# Designing a minibinder against FlgN

Our target is the flagellar protein FlgN from Sphingomonadaceae.

Target sequence: MKHAPAFAELNALDDDLLCGVGRLVCAWGVLEQRLEQKISLLREAAGDVRTLCSRSRPGMGKLLGELRAMVSIRDKRNATVLGEIAELERDIQRIDRFRGLIISGFQGAEPGGFACRDQKNVQAHVSYDQLNAEIVNLNRIGERLLAL

Starting binder: MTIREIIRRIRRLARRLPEELQRKVDRELRSLERRWERAGAGDNDPAFKVLFQLLLDDVEEAVNQ

Predicted starting complex, target first:
């Protein structure tokens, strides 16, 4: 039987690691907002009439589905553009899994980072460099989305 | 579901909304229908199906509030 990590394990984490986790969480939210902005621009360009206001924020999957549909219509199912969207979707899904691993799988501090465990009990090491790399990747994804 | 089936469900559910919201739904639905017709897309076009489904989702949320 596995024991849940003690809350005290958080005290062993370097401040830079905690800051990196915080920046990752915020960077994901920034990406969601940039995607919402892009969708709004695409709706305006298509002459769409604004309608019912939703109280809930759509999730990343719903936003990406709408983006794909709008771009597909605008660009007449151009294979190159749809391929770029598919690559963006895969990159976003990979980072979402990484984010979920960190948020739900923390196990404890390790040299150079911390341990996380997924739902299949596979343990992984998360380093500061990995956190920074994924934040950079989210920014690059945001730029690629804007260029669509 | 086909796009025509989605449209019928949107209209059916919209009747449960206040008249002002019914008009807003009708305006968006007509706009999307015109785009669909101009594109010559079929009843199962995946891109338009997503857009009509999103409108249906908004109507369902409004009905449940």
């Amino acid at each position: 039987m596995k024991h849940a990590p003690a809350f005290a394990e958080l005290n062993a984490l370097d401040d830079d690691l905690l800051c990196g986790v915080g920046r990752l969480v915020c960077a994901w939210g920034v990406l969601e907002q940039r995607l919402e902005q892009k969708i709004s621009l695409l709706r305006e360009a298509a002459g769409d009439v604004r309608t019912l206001c939703s109280r809930s924020r759509p999730g990343m999957g719903k936003l990406l589905g709408e983006l794909r549909a709008m771009v597909s219509i605008r660009d007449k199912r151009n294979a190159t553009v749809l391929g770029e969207i598919a690559e963006l979707e895969r990159d976003i899904q990979r980072i979402d899994r990484f984010r979920g691993l960190i948020i739900s799988g923390f196990q404890g501090a390790e040299p150079g980072g911390f341990a996380c465990r997924d739902q299949k009990n596979v343990q992984a090491h998360v380093s500061y460099d990995q956190l920074n790399a994924e934040i950079v990747n989210l920014n690059r994804i945001g730029e690629r989305l804007l260029a669509l | 579901m086909t796009i025509r089936e989605i449209i019928r469900r949107i209209r059916r559910l919209a009747r449960r909304l206040p008249e002002e919201l019914q008009r807003k739904v009708d305006r968006e639905l007509r706009s999307l229908e015109r785009r669909w017709e101009r594109a010559g897309a079929g009843d199962n076009d995946p891109a338009f199906k997503v857009l009509f489904q999103l409108l249906l989702d908004d109507v369902e949320e409004a009905v449940n509030q």

Every structure and binding effect we discuss comes from computational prediction, not from a laboratory measurement.

## Round 1: K24E

We begin in the binder's second helix, where K24E reverses the charge of a lysine whose backbone hydrogen-bonds to target Thr51. Carrying K24E, the binder is predicted to bind much as before. That bond survives, plausibly because it needs no particular side chain, and added packing on Thr51 brings no evident benefit. We keep lysine.

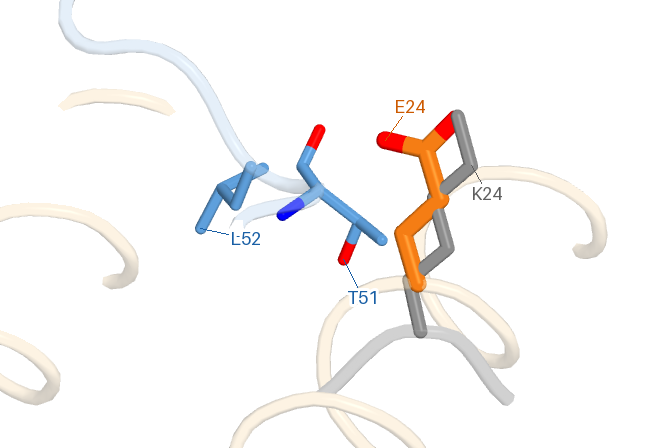
K24E beside target Thr51 and Leu52, with the old side chain gray, the new one orange and target residues blue. These views use one predicted model apiece and draw its polar contacts as dashes; only those that persist from model to model count as bonds in the text.

## Round 2: R35N

Further along that helix, R35N replaces an arginine salt-bridged to target Asp48. Taken on its own, R35N appears to favor binding in the model. Asparagine hydrogen-bonds to the target's Asp48 and Ala46 backbone, while binder Ser31 gains bonds to the target backbone at Gly47 and Val49. The shorter side chain may let this target loop settle closer. We carry R35N forward.

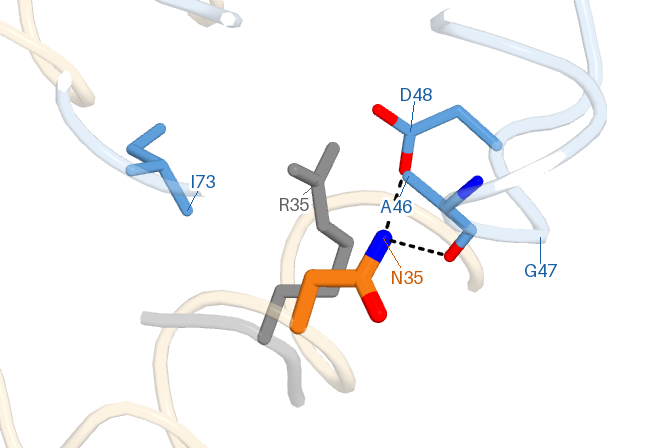
R35N with target Ala46, Gly47 and Asp48.

## Round 3: S31V

Besides those backbone bonds, binder Ser31 hydrogen-bonds to target Asp48, and S31V removes its hydroxyl. As a result, predicted affinity is neither gained nor lost. Valine gives up the bonds and rests against Asp48, so perhaps packing compensates. Serine stays.

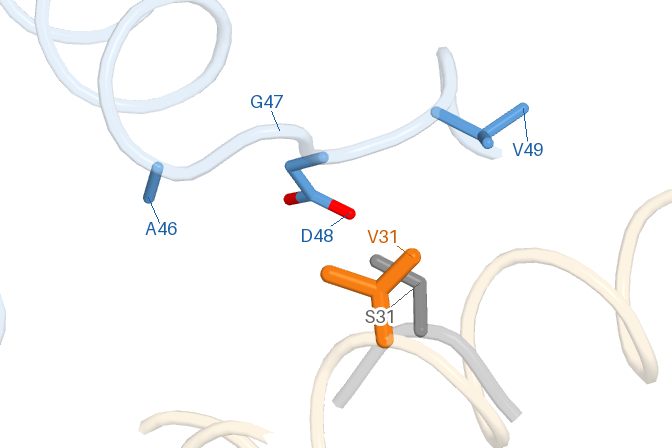
S31V with target Gly47, Asp48 and Val49.

## Round 4: E28Q

E28Q neutralizes a second-helix glutamate that salt-bridges target Arg43, lies against Val49 and Arg50, and hydrogen-bonds to Thr51. Computed binding by this variant resembles that of the best design so far. Glutamine retains only the bond to the target's Thr51 backbone, suggesting the charge is dispensable. We keep glutamate.

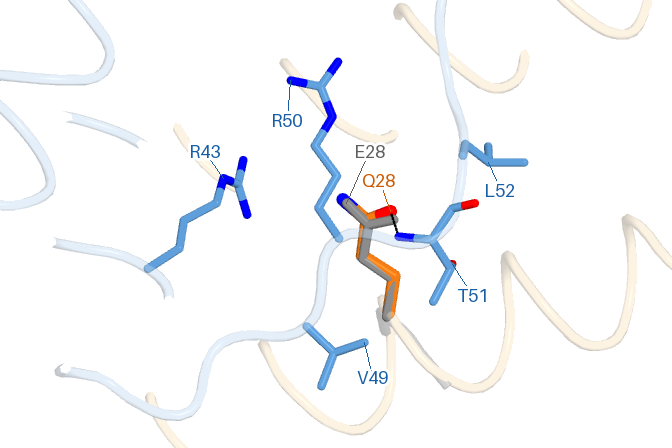
E28Q with target Arg43, Val49, Arg50 and Thr51.

## Round 5: N64R

Near the end of the binder's third helix, N64R changes an asparagine with no lasting target contact. The predicted outcome is a complex of unchanged stability. Arginine finds no steady partner either, which probably explains it, and we leave it behind.

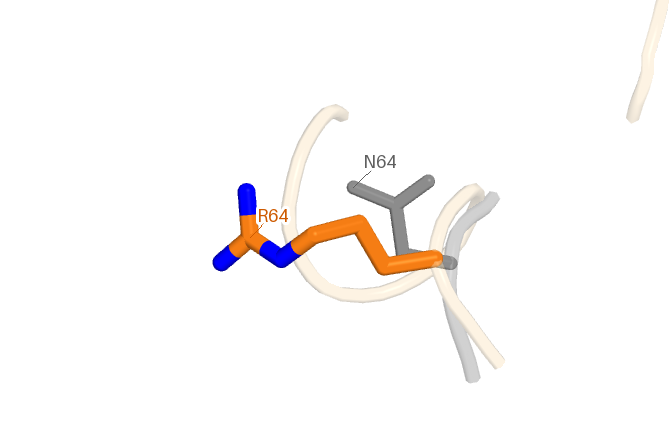
N64R, with no target residue near enough to draw.

## Round 6: L32A

Back in the second helix, L32A trims a leucine that only grazes target Asp48. Owing to L32A, the modelled complex weakens. Alanine grazes the same residue, but binder Asp58 loses its packing on target Leu52, and binder Glu61 its hydrogen bond to target Ser54. Leucine may help position the binder's helices, and it stays.

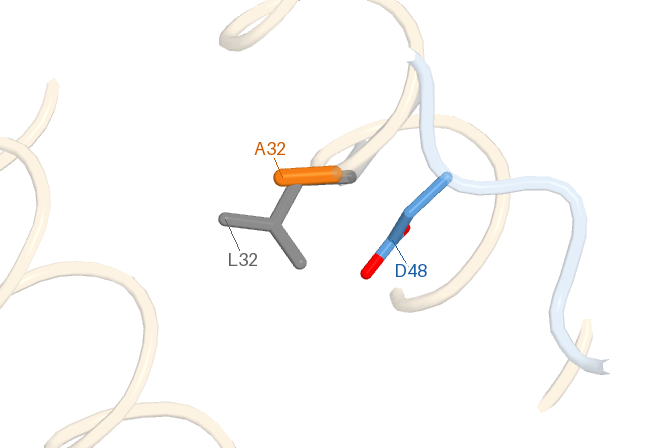
L32A with target Asp48.

## Round 7: L51Y

In the third helix, L51Y enlarges a leucine seated against Ala69 on a target helix. Carrying L51Y, the binder is predicted to be far weaker than the best design so far. It cannot be placed reliably, so we have no new contacts to interpret. Tyrosine may simply be too bulky here. We keep leucine.

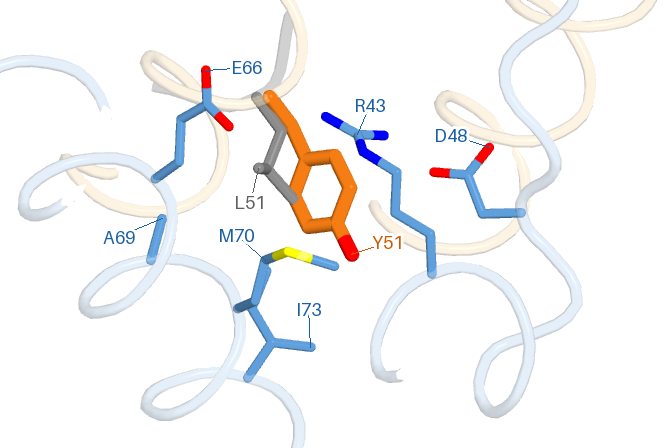
L51Y with target Glu66, Ala69, Met70 and Ile73.

## Round 8: A47D

One turn earlier, A47D puts a charge where alanine touches target Ala69 and Ile73. Taken on its own, A47D is predicted to favor binding. Aspartate preserves that packing while adding a hydrogen bond to target Ser72 and a salt bridge to target Arg77. It likely suits the polar rim of this hydrophobic patch. A47D joins R35N.

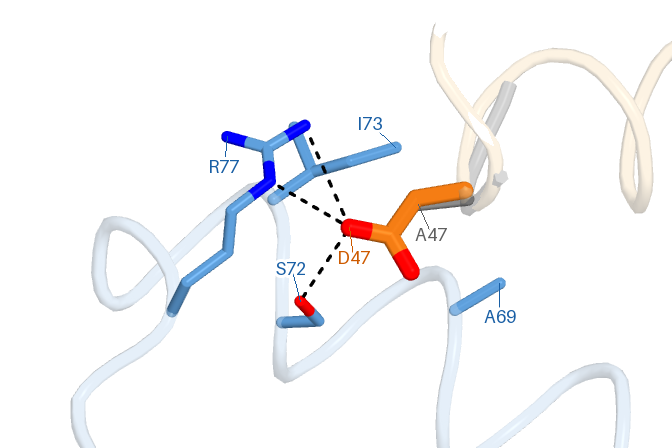
A47D with target Ala69, Ser72, Ile73 and Arg77.

## Round 9: L55Y

Also in the third helix, L55Y replaces a leucine that scarcely reaches target Arg50. As a result of L55Y, predicted affinity is gained. Tyrosine lies against target Arg50 and Leu52, while binder Leu32 now meets that arginine and binder Lys24 that leucine. Although some other contacts disappear, the broad ring seems to fit this loop better. We carry L55Y forward too.

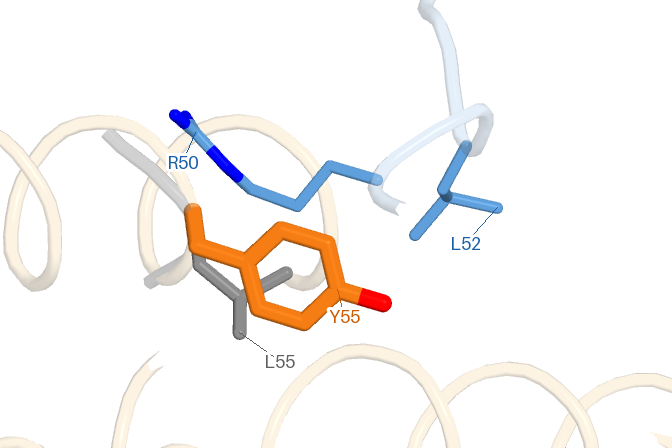
L55Y with target Arg50 and Leu52.

## Round 10: E28Q

E28Q returns on the updated binder, where glutamate touches target Val49 and Arg50 and hydrogen-bonds to target Thr51 and Leu52. Expected binding by this variant resembles that of the best design so far. Glutamine preserves the packing and the Thr51 bonds, which apparently suffices, even though binder Lys24 loses its contacts. Glutamate remains.

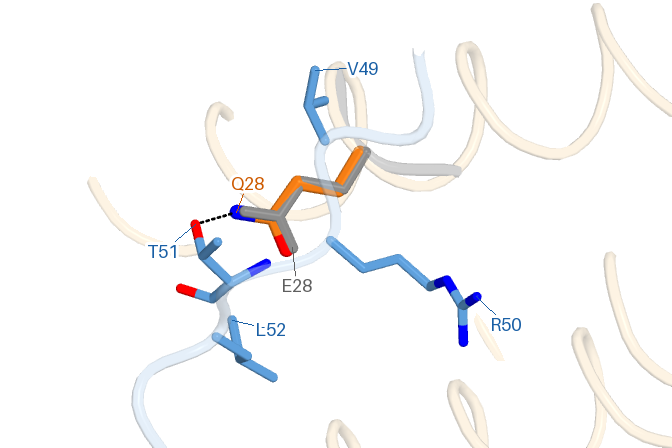
E28Q with target Val49, Arg50, Thr51 and Leu52.

## Round 11: E61T

Late in the third helix, E61T shortens a glutamate resting on target Ser54. The computed outcome leaves the complex about as stable as before. Threonine makes the same contact, which seems to require neither length nor charge. We do not adopt it.

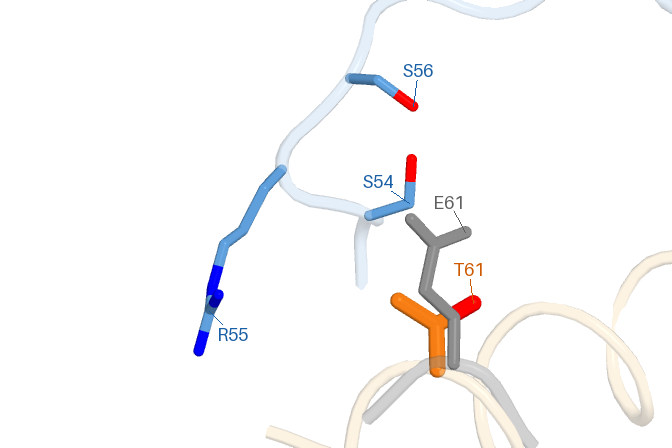
E61T with target Ser54, Arg55 and Ser56.

## Round 12: Y55K

Y55K exchanges the ring lying against target Arg50 and Leu52 for a flexible, positive side chain. Owing to Y55K, the complex is predicted to weaken. Lysine salt-bridges target Asp48 and hydrogen-bonds to the target's Val49 backbone, but the ring's packing is gone. Those polar gains apparently cannot replace it, so tyrosine stays.

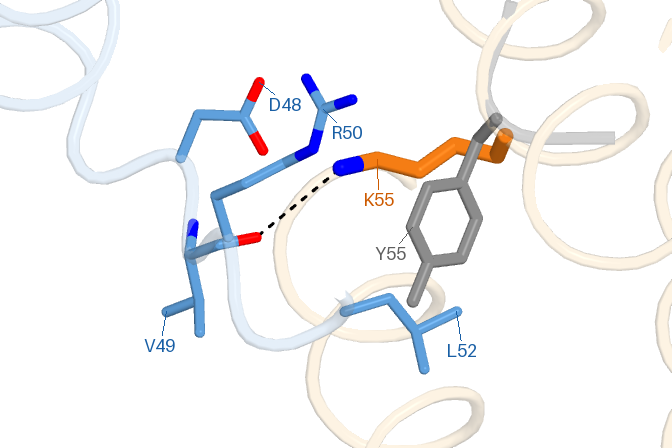
Y55K with target Asp48, Val49, Arg50 and Leu52.

## Round 13: V50Y

V50Y enlarges a third-helix valine that touches target Ala69. Carrying V50Y, the binder is expected to perform like the best design so far. Tyrosine reaches target Gly65 and Glu66 as well, so there seems to be room, but the contacts do not explain why nothing is gained. We keep valine.

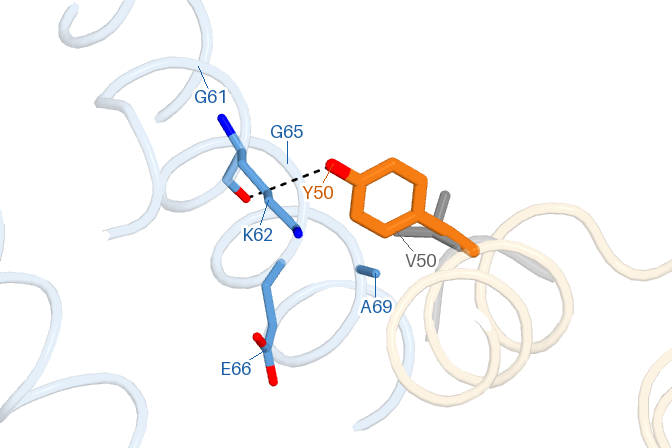
V50Y with target Gly65, Glu66 and Ala69.

## Round 14: D58T

On the same helix, D58T replaces an aspartate leaning on target Leu52. Taken on its own, D58T appears binding-neutral in the prediction. Threonine holds that contact and adds target Cys53, while binder Ala62 slips off target Leu52. These changes may cancel, and aspartate stays.

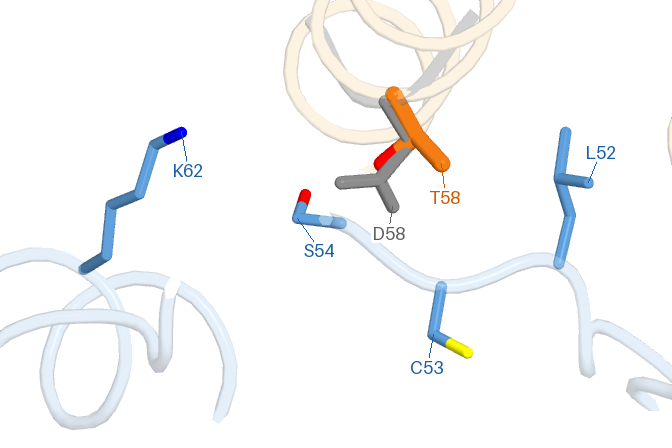
D58T with target Leu52 and Cys53.

## Round 15: E28R

E28R reverses the charge of the glutamate that runs along the target loop from Val49 to Leu52. As a result, a great deal of predicted affinity is lost. Arginine salt-bridges target Asp48, but sits near the positive target Arg43 and abandons the hydrogen bonds to target Thr51 and Leu52. Since neutral glutamine is tolerated, repulsion and rearranged bonding are likelier causes than the missing negative charge. We keep glutamate.

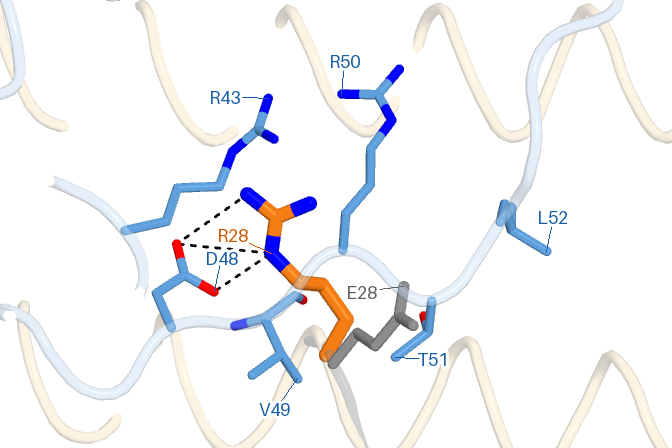
E28R with target Arg43, Asp48, Thr51 and Leu52.

## Round 16: E61R

E61R makes the same swap at the glutamate touching target Ser54. Modelled binding by this variant resembles that of the best design so far. Arginine hydrogen-bonds to Ser54 but approaches the positive target Lys62, possibly offsetting any benefit. Glutamate stays.

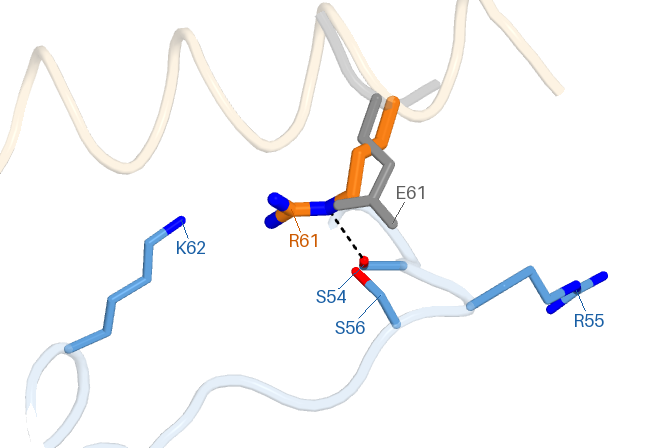
E61R with target Ser54 and Lys62.

## Round 17: Y55H

Y55H puts a smaller, more polar ring where tyrosine covers target Arg50 and Leu52. The predicted outcome is a destabilized complex. Histidine still touches Arg50 and hydrogen-bonds to target Asp48, but misses Leu52. Leucine and lysine miss it too, suggesting that spanning Arg50 and Leu52 is what matters. We keep tyrosine.

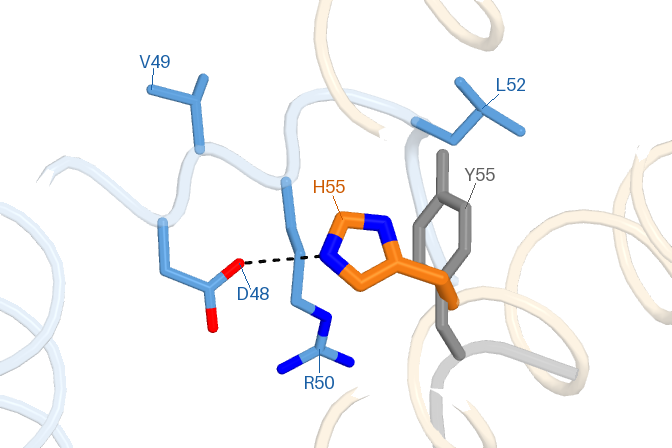
Y55H with target Asp48, Arg50 and Leu52.

## What this target wants

The best design overall carries R35N/A47D/L55Y. It is predicted to bind far better than the starting binder, and its interface is modelled with confidence.

Final binder: MTIREIIRRIRRLARRLPEELQRKVDRELRSLERNWERAGAGDNDPDFKVLFQLYLDDVEEAVNQ

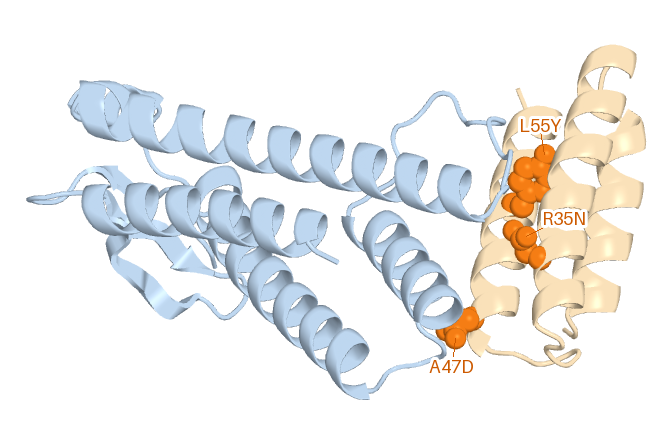
The final complex, with the target pale blue, the binder pale orange and the mutated side chains as orange spheres.

Along the target's stretch from Ala46 to Leu52, the predictions favor hydrogen bonds to the backbone combined with broad packing. On the binder, that means asparagine rather than arginine at 35, glutamate or glutamine at 28, a supporting leucine at 32, and tyrosine at 55.

Against the target helix bearing Ala69 and Ile73, they favor leucine at binder position 51, and aspartate at 47 to reach target Ser72 and Arg77. Binder Asp45, Phe48 and Leu54 also make contacts in this region, though no round tests them. Binder positions 24, 31, 50, 58, 61 and 64 tolerate the mutations tried, without predicted gain.

Above all, the predictions argue against a bulky ring at binder position 51 and arginine at 28. They also discourage trimming position 32 to alanine, or trading the tyrosine's packing at 55 for polar contacts.